# Reshaping a minibinder for a GNAT family acetyltransferase

The target is an acetyltransferase (GNAT) family protein from Abyssicoccus albus.

Target sequence: MKVQWLDHDKDSRELFKEYSLSFKQMVFSGHPYYMVNNPLFHDATPVVLYDQQQVIGFFMFVEASDYTESLSNADEAIYIRGLSIDSKHQGQGYFKHVLNAIEQVARNKGKKYIVMTTNKLNKTAYQTFLHKGFEKYEPIGYYGYRQLLHFLKKRVVD

Starting binder: MSEKLEERLEALREFFEEKLKEYRAFYRSQFGDDEEATEAYVERKMRKYGKVFIELRRELIEEDEE

In silico complex, binder last:
Amino acid sequence: MKVQWLDHDKDSRELFKEYSLSFKQMVFSGHPYYMVNNPLFHDATPVVLYDQQQVIGFFMFVEASDYTESLSNADEAIYIRGLSIDSKHQGQGYFKHVLNAIEQVARNKGKKYIVMTTNKLNKTAYQTFLHKGFEKYEPIGYYGYRQLLHFLKKRVVD
Amino acid sequence: MSEKLEERLEALREFFEEKLKEYRAFYRSQFGDDEEATEAYVERKMRKYGKVFIELRRELIEEDEE
């Protein structure tokens, strides 16, 4: 497995030209082709995972996010968004490697917690994160579309 | 329709609007000031995801009936 942080100064969209997700997954997670080099995500760092030069998975990390506000030590958390695995590689055990990559980013940035959200209607993702050691927490004052989100945290093991 | 269901349905609509903002930002970066092209491509994405919206709306309604 190879992990690559993508550079905002380079066009990386070609990496994801054949990256496949279902329509539901594109709604819940987004598709990396439309997220890399997207001005809306200028505060996020895209990360791609490879196996033998094949693009397998994707996520972005954000070091300063509103989603960490309800933690007592918000500065010690990193927010993960846009997590997906190419549909051609799903169900083959790659998810643990993606989580390991996320934990390595957190360690690199000196962060003690990983924070992410999942849509409550995406029940499979929620159960998967719980089985991987994430815990649900209740943010203060989250309304609107965020009321349909589970807020999840996991402590990074040193 | 219960107040909880109405709030959740509005939240679902807002969730989809936030997703469309992502596509609008992407297409605007591709087409620059050509707002007509940007909105045409955003509209195509809206149509593609309309079936997902309907499915998720039905799930919310069914959960409220339980």

Every structure and outcome here is a computed prediction, and none rests on a binding measurement.

## Opposite target R13, Y34 and K123

We begin in the binder's first helix with F26->Y, which ranks about the same as the starting design. The phenylalanine rests against target R13, Y33 and Y34. Tyrosine stays with both aromatic neighbours and adds a hydrogen bond to R13, while binder K45 stops leaning on target Y34. Either ring seems to serve, and the starting design remains the incumbent.

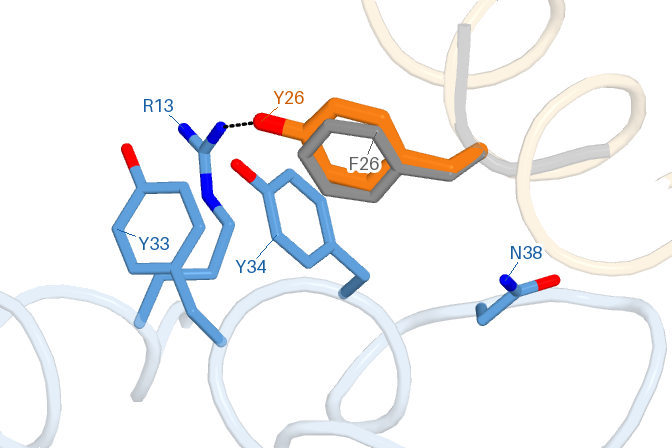
Binder F26->Y beside target R13, Y33, Y34 and N38, with the old side chain in gray, the new one in orange and the target's residues in blue. Throughout, dashed lines are the polar contacts of just the one model drawn; only those that persist from model to model count as bonds in the text.

Next comes Y27->V/E63->D, and predicted binding is far weaker. Binder Y27 only grazes target Y34, and valine makes no lasting contact. On the second helix, aspartate keeps the salt bridge that E63 makes with target K123. Binder A11 also loses target Q147, and binder Y49 loses target M26. These modest changes hardly explain so large a drop, and we cannot assign it to either swap.

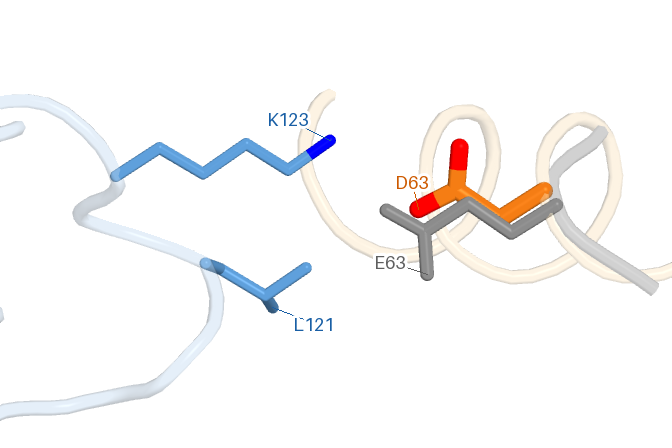
Binder E63->D, shown with target L121 and K123.

## Opposite target Y145 and L148

The single swap L12->R ranks far worse. In the incumbent, this first-helix leucine lies against target L148, one hydrocarbon side chain on another. With arginine, the model cannot place the binder reliably. A long, charged side chain probably suits this greasy spot poorly.

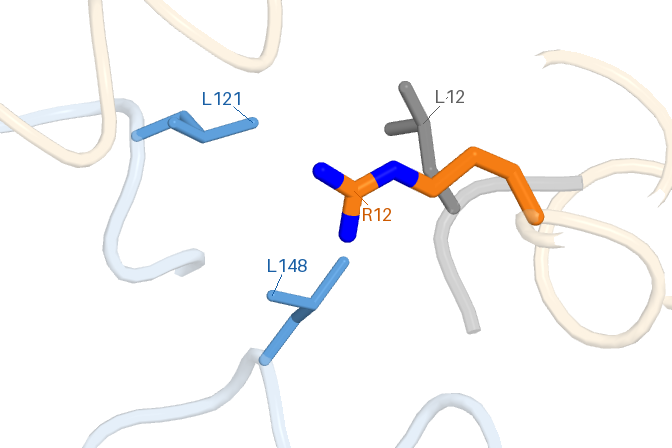
Binder L12->R near target L121 and L148, with the variant laid onto the earlier design's pose.

L12->F/E14->R comes out far behind in the prediction, again without a trustworthy binding mode. It puts a bulky ring where the leucine meets target L148, and reverses the charge of a residue that hydrogen-bonds to the backbone of target Y145. Phenylalanine is hydrophobic, so shape may matter at position 12 too, although the arginine could also be responsible.

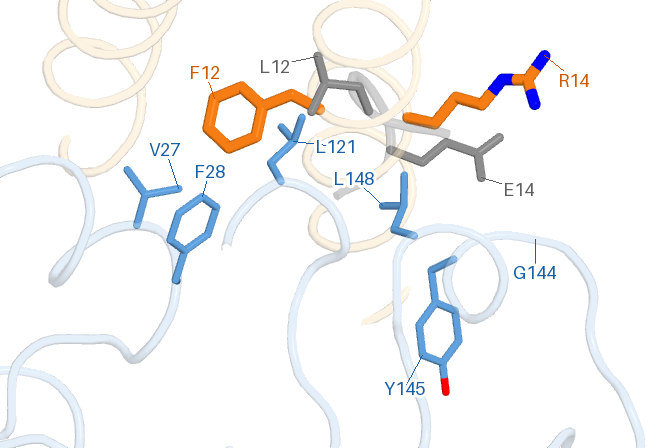
Binder L12->F/E14->R, shown with target V27, F28, L121, G144, Y145 and L148.

With E14->H alone, predicted binding is essentially unchanged. Histidine gives up the backbone hydrogen bond and rests against target Y145 instead. Binder A11 loses target Q147, and binder E22 loses target L40. The glutamate's hydrogen bond therefore looks replaceable, but the incumbent stays.

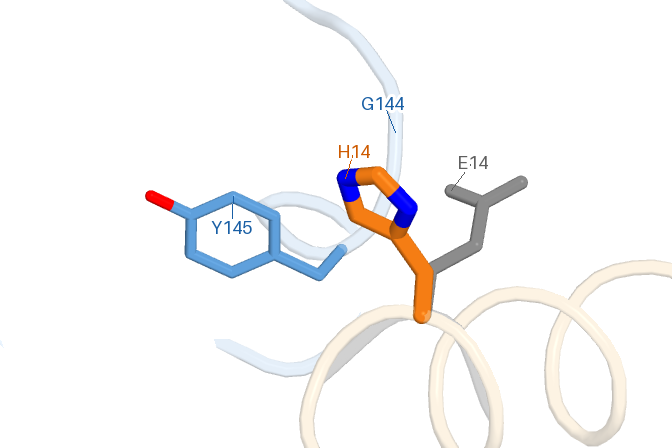
Binder E14->H beside target G144 and Y145.

## Across the face of both helices

The pair Y23->S/L56->A is predicted to weaken binding. Binder Y23 lies against target Y34, and serine has no stable partner on the target. On the second helix, L56 touches target F28 and L121, whereas alanine just brushes L121. Binder E14 gains target G144, but binder A11, F16 and K45 each lose an interaction, including K45's hydrogen bond to target Y34. Both swaps remove nonpolar surface, which plausibly accounts for their joint cost.

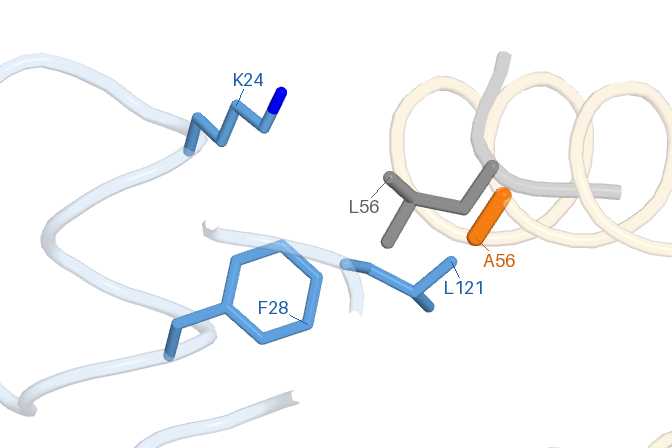
Binder L56->A, shown with target K24, F28 and L121.

L12->S/Q30->P ranks far worse, and the position of the binder becomes uncertain. Serine offers little hydrocarbon for target L148. Proline cannot reproduce the hydrogen bond from binder Q30 to target R13, and it may distort the end of the first helix. Either could hurt, though we have now seen leucine 12 exchanged for charged, aromatic and small residues, always in variants that fall far behind.

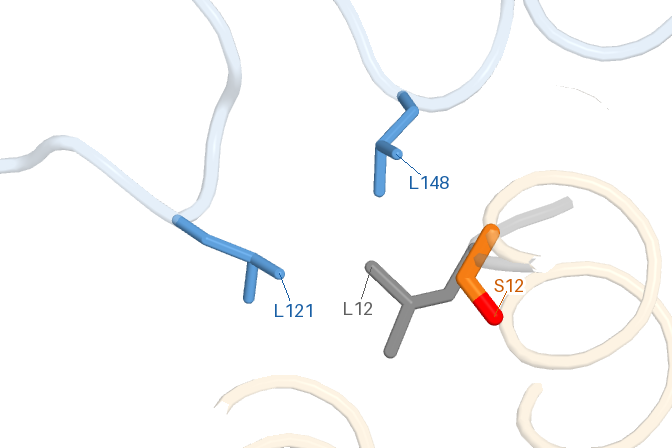
Binder L12->S near target L121 and L148.

With E7->S/K48->Q, predicted binding is stronger. Early in the first helix, E7 makes only glancing contact with target Q147, and the shorter serine forms a hydrogen bond to it. On the second helix, glutamine skims target F23 much as the lysine does. Binder F26 stops resting on target R13, and binder K45 on target Y34. The new hydrogen bond is a tempting explanation, but neither swap is tested alone. Both are carried forward in the new incumbent.

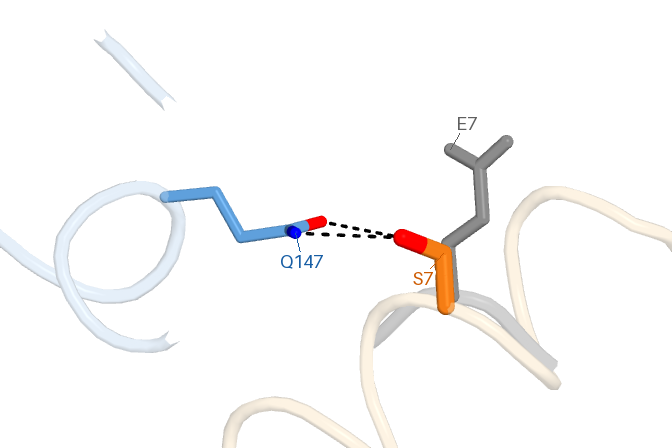
Binder E7->S beside target Q147.

F15->M/E22->F comes out behind that incumbent in the prediction. Binder F15 nestles among target V27, F28, N119 and Y145, while methionine makes only faint contacts. Binder E22 lies along target L40 and F41, with a backbone hydrogen bond to N38. Phenylalanine keeps that bond and F41, leaves L40, and settles against target Y34, M35 and N38. Binder A11, A25 and Q30 gain contacts too, so touching more of the target evidently does not guarantee a better rank.

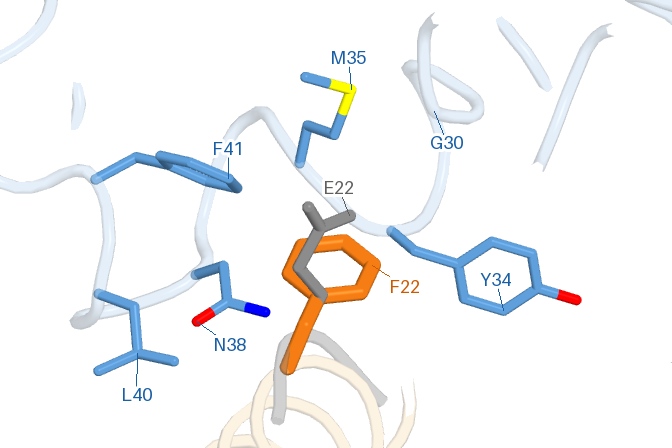
Binder E22->F among target G30, Y34, M35, N38, L40 and F41.

For F16->W/L60->Y, predicted binding is much weaker. Binder F16 touches target V27, and tryptophan finds no consistent contact. At position 60, tyrosine keeps the leucine's partner, target L121, and also reaches L148. Meanwhile binder F15 loses target F28, and binder E22 loses target L40. The larger rings may unsettle the fit between the helices and the target, although their separate effects are unknown.

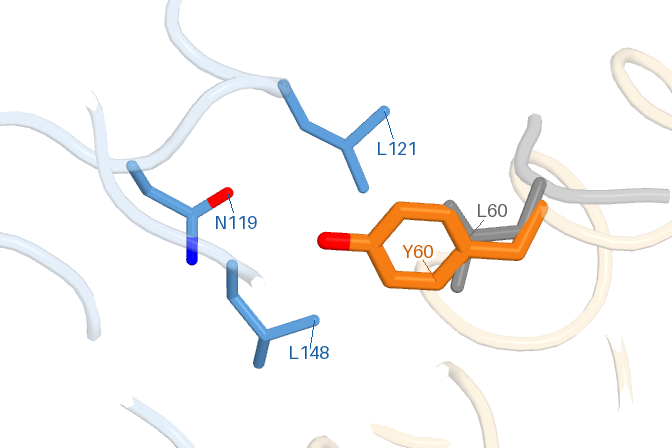
Binder L60->Y, shown with target N119, L121 and L148.

Y49->P/L56->P ranks far worse and yields no dependable model of the complex. Binder Y49 covers target F23, M26 and V27, and L56 meets target F28 and L121. Both sit within the second helix, where proline cannot donate the usual backbone hydrogen bond. The variant probably damages the helix as well as removing those side chains.

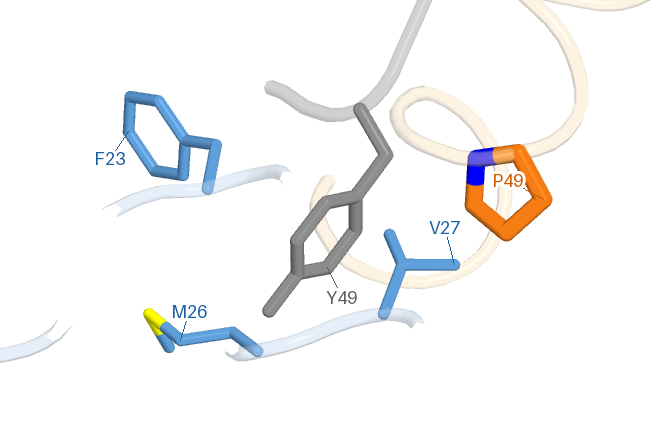
Binder Y49->P near target F23, M26 and V27, with the variant laid onto the earlier design's pose.

A11->L/L60->P is predicted to weaken binding severely, and the docking is again unreliable. The small binder A11 sits close against target Q147 and L148, where leucine may not have room. Proline removes the leucine that meets target L121 and may kink the second helix. Crowding and helix damage are both plausible, and this pair cannot separate them.

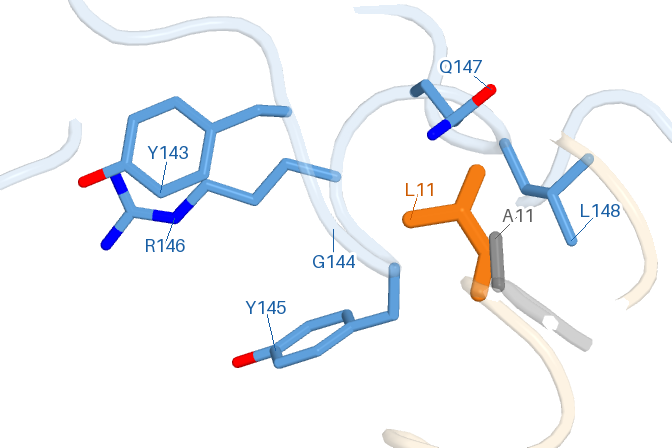
Binder A11->L beside target Y143 through L148, with the variant laid onto the earlier design's pose.

The variant F26->L/L56->E also lands far behind in the prediction, with no clear placement on the target. Leucine takes away the ring that lies against target Y33 and Y34. Glutamate brings a charge to the nonpolar surface of target F28 and L121. Every variant that replaces binder L56 has ranked worse, consistent with a need for a sizeable hydrophobic side chain, but each carries a second swap.

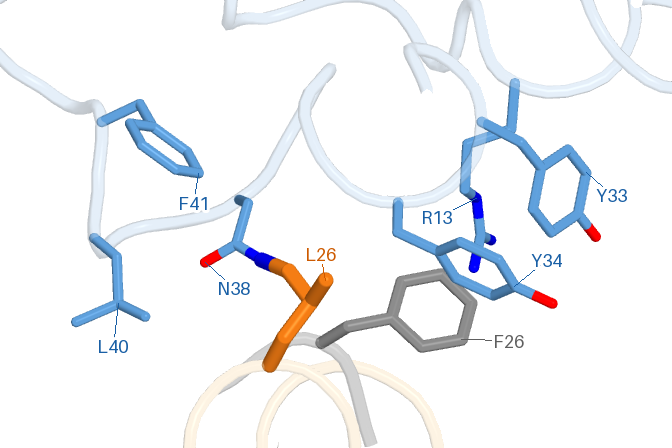
Binder F26->L, shown with target R13, Y33, Y34, N38, L40 and F41.

## Around target V27 and L40

Y49->I, on its own, is predicted to strengthen binding. The tyrosine spreads over target F23, M26 and V27, while isoleucine touches only V27. Around it, contacts shift: binder K19 gains a hydrogen bond to the backbone of target M26, binder E14 meets target G144, and binder F26 regains target R13. Binder F15 loses target Y145, binder F16 loses target V27, and binder E22 loses target L40.

A compact hydrophobic residue may let the binder seat itself differently while, unlike proline, preserving the helix. This swap joins S7 and Q48 in the incumbent.

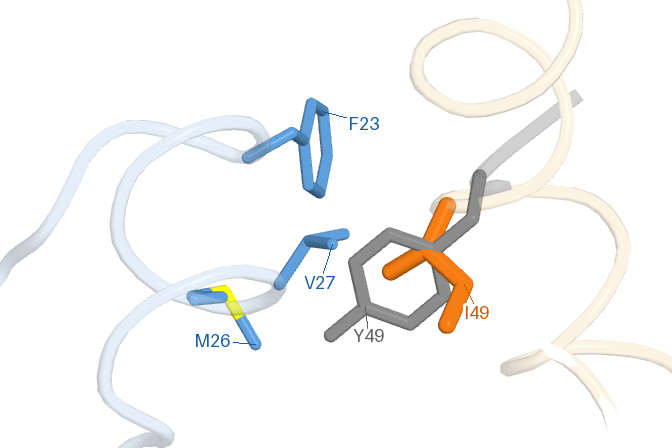
Binder Y49->I beside target F23, M26 and V27.

Now F15->M returns by itself, and it ranks level with the incumbent. Here the phenylalanine rests only on target V27, and methionine takes up target F28 instead. The salt bridge from binder E59 to target K24 disappears at no evident net cost. This casts some suspicion on E22->F in the earlier pair, though the background has changed since then. The incumbent keeps F15.

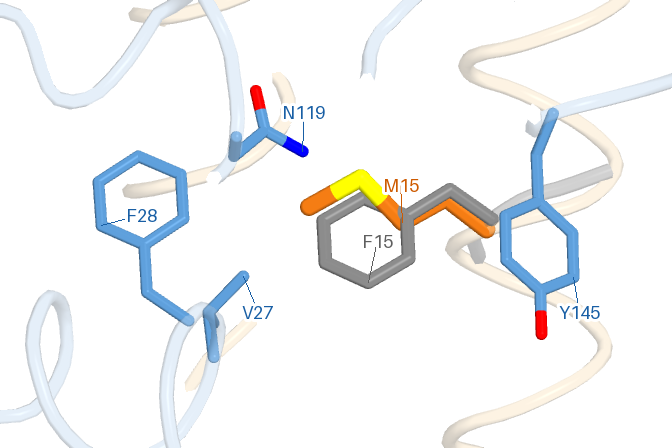
Binder F15->M among target V27, F28, N119 and Y145.

K21->E makes predicted binding weaker. The first-helix lysine scarcely reaches target L40, and glutamate lies more firmly against it. Binder F15 and Q30 gain contacts with target Y145 and R13, respectively. However, binder E14 leaves target G144, and binder K19 loses its hydrogen bond to the backbone of target M26. Both of those interactions arrived with I49, so the charge reversal may undo part of that adjustment.

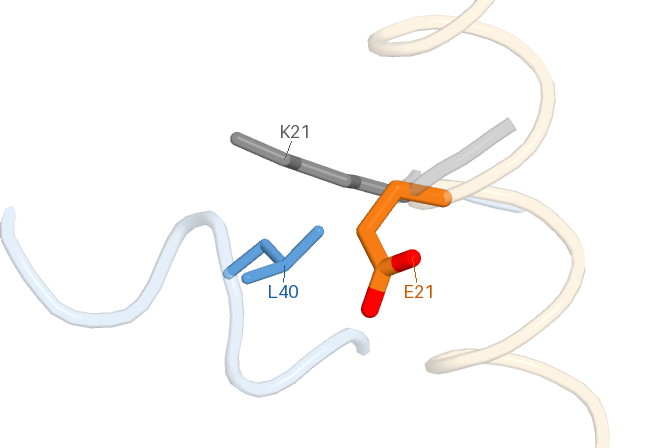
Binder K21->E beside target L40.

With E18->W, the prediction shows no real change in binding. Binder E18 rests against target Y145, whereas tryptophan only brushes target L40 and R81. The salt bridge between binder E59 and target K24 drops out again. The large ring seems to find no snug site here, and the swap is not kept.

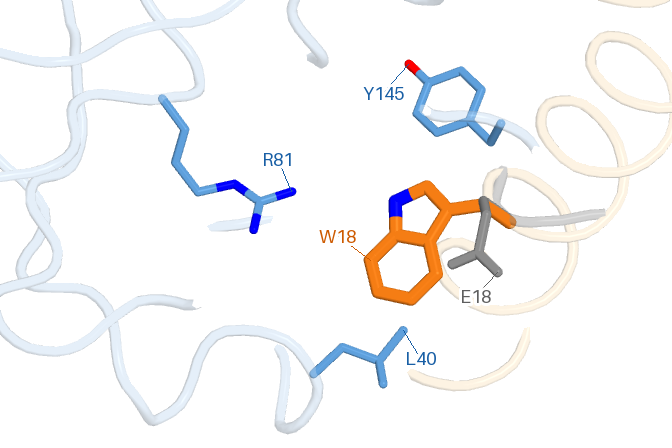
Binder E18->W, shown with target L40, R81 and Y145.

F15->M/S29->H comes out even with the incumbent in the prediction. This time methionine touches target V27, F28 and Y145, where phenylalanine meets just V27. Near the end of the first helix, histidine rests on target P39 as the serine does. Both positions appear to have some latitude, but the wider reach of methionine brings no advantage, and the incumbent stands.

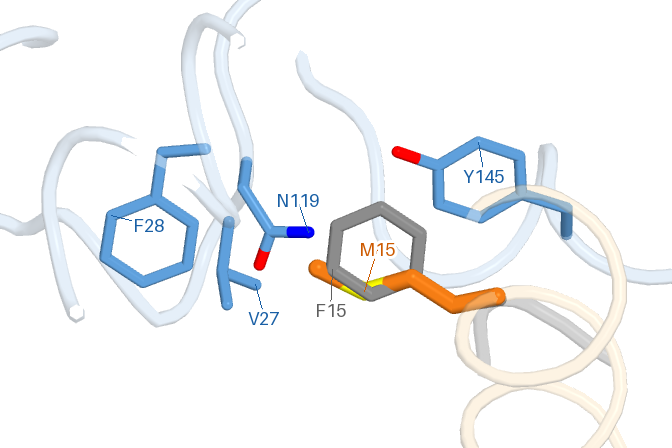
Binder F15->M from the paired variant, shown with target V27, F28, N119 and Y145.

## The whole interface

The best design overall carries E7->S/K48->Q/Y49->I. It ranks better than the start, and its interface is predicted with confidence.

Final binder: MSEKLESRLEALREFFEEKLKEYRAFYRSQFGDDEEATEAYVERKMRQIGKVFIELRRELIEEDEE

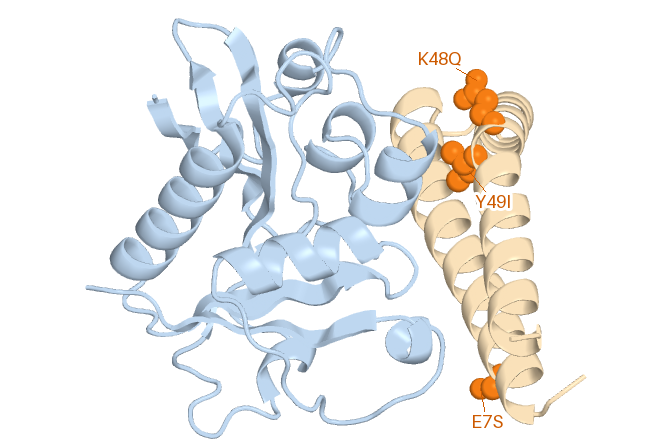
The whole final complex, with the target in pale blue, the binder in pale orange and the side chains that differ from the start as orange spheres.

So what does this target want? The predictions favor well-fitted hydrophobic side chains on intact helices. Binder L12 against target L148 is the clearest case for keeping a residue. Target V27 gathers binder F15, K19, I49, V52 and F53, and at position 49 isoleucine is favored over tyrosine. On the evidence of paired swaps only, the predictions also favor a small A11, phenylalanine at 16, leucines at 56 and 60 facing target L121, and aromatic rings at 23 and 26 facing target Y34. Phenylalanine and tyrosine do about equally well at 26.

Around these contacts, the favored design has polar side chains. Binder S7, introduced together with Q48, hydrogen-bonds to target Q147. Binder K19 bonds to the backbone of target M26 and V27, binder Q30 to target R13, and binder K45 to target Y34. Binder E59 and E63 pair with target K24 and K123, although the E59 bridge looks dispensable. Positions 14, 15, 18 and 29 tolerate some variation without gaining from it.

The predictions disfavor arginine at 12 and glutamate at 21. They also disfavor the paired variants that put proline into a helix, shrink or charge the hydrophobic contacts, or enlarge 16 and 60 together. Above all, they favor fit over bulk: the one swap that ranks better by itself makes a side chain smaller.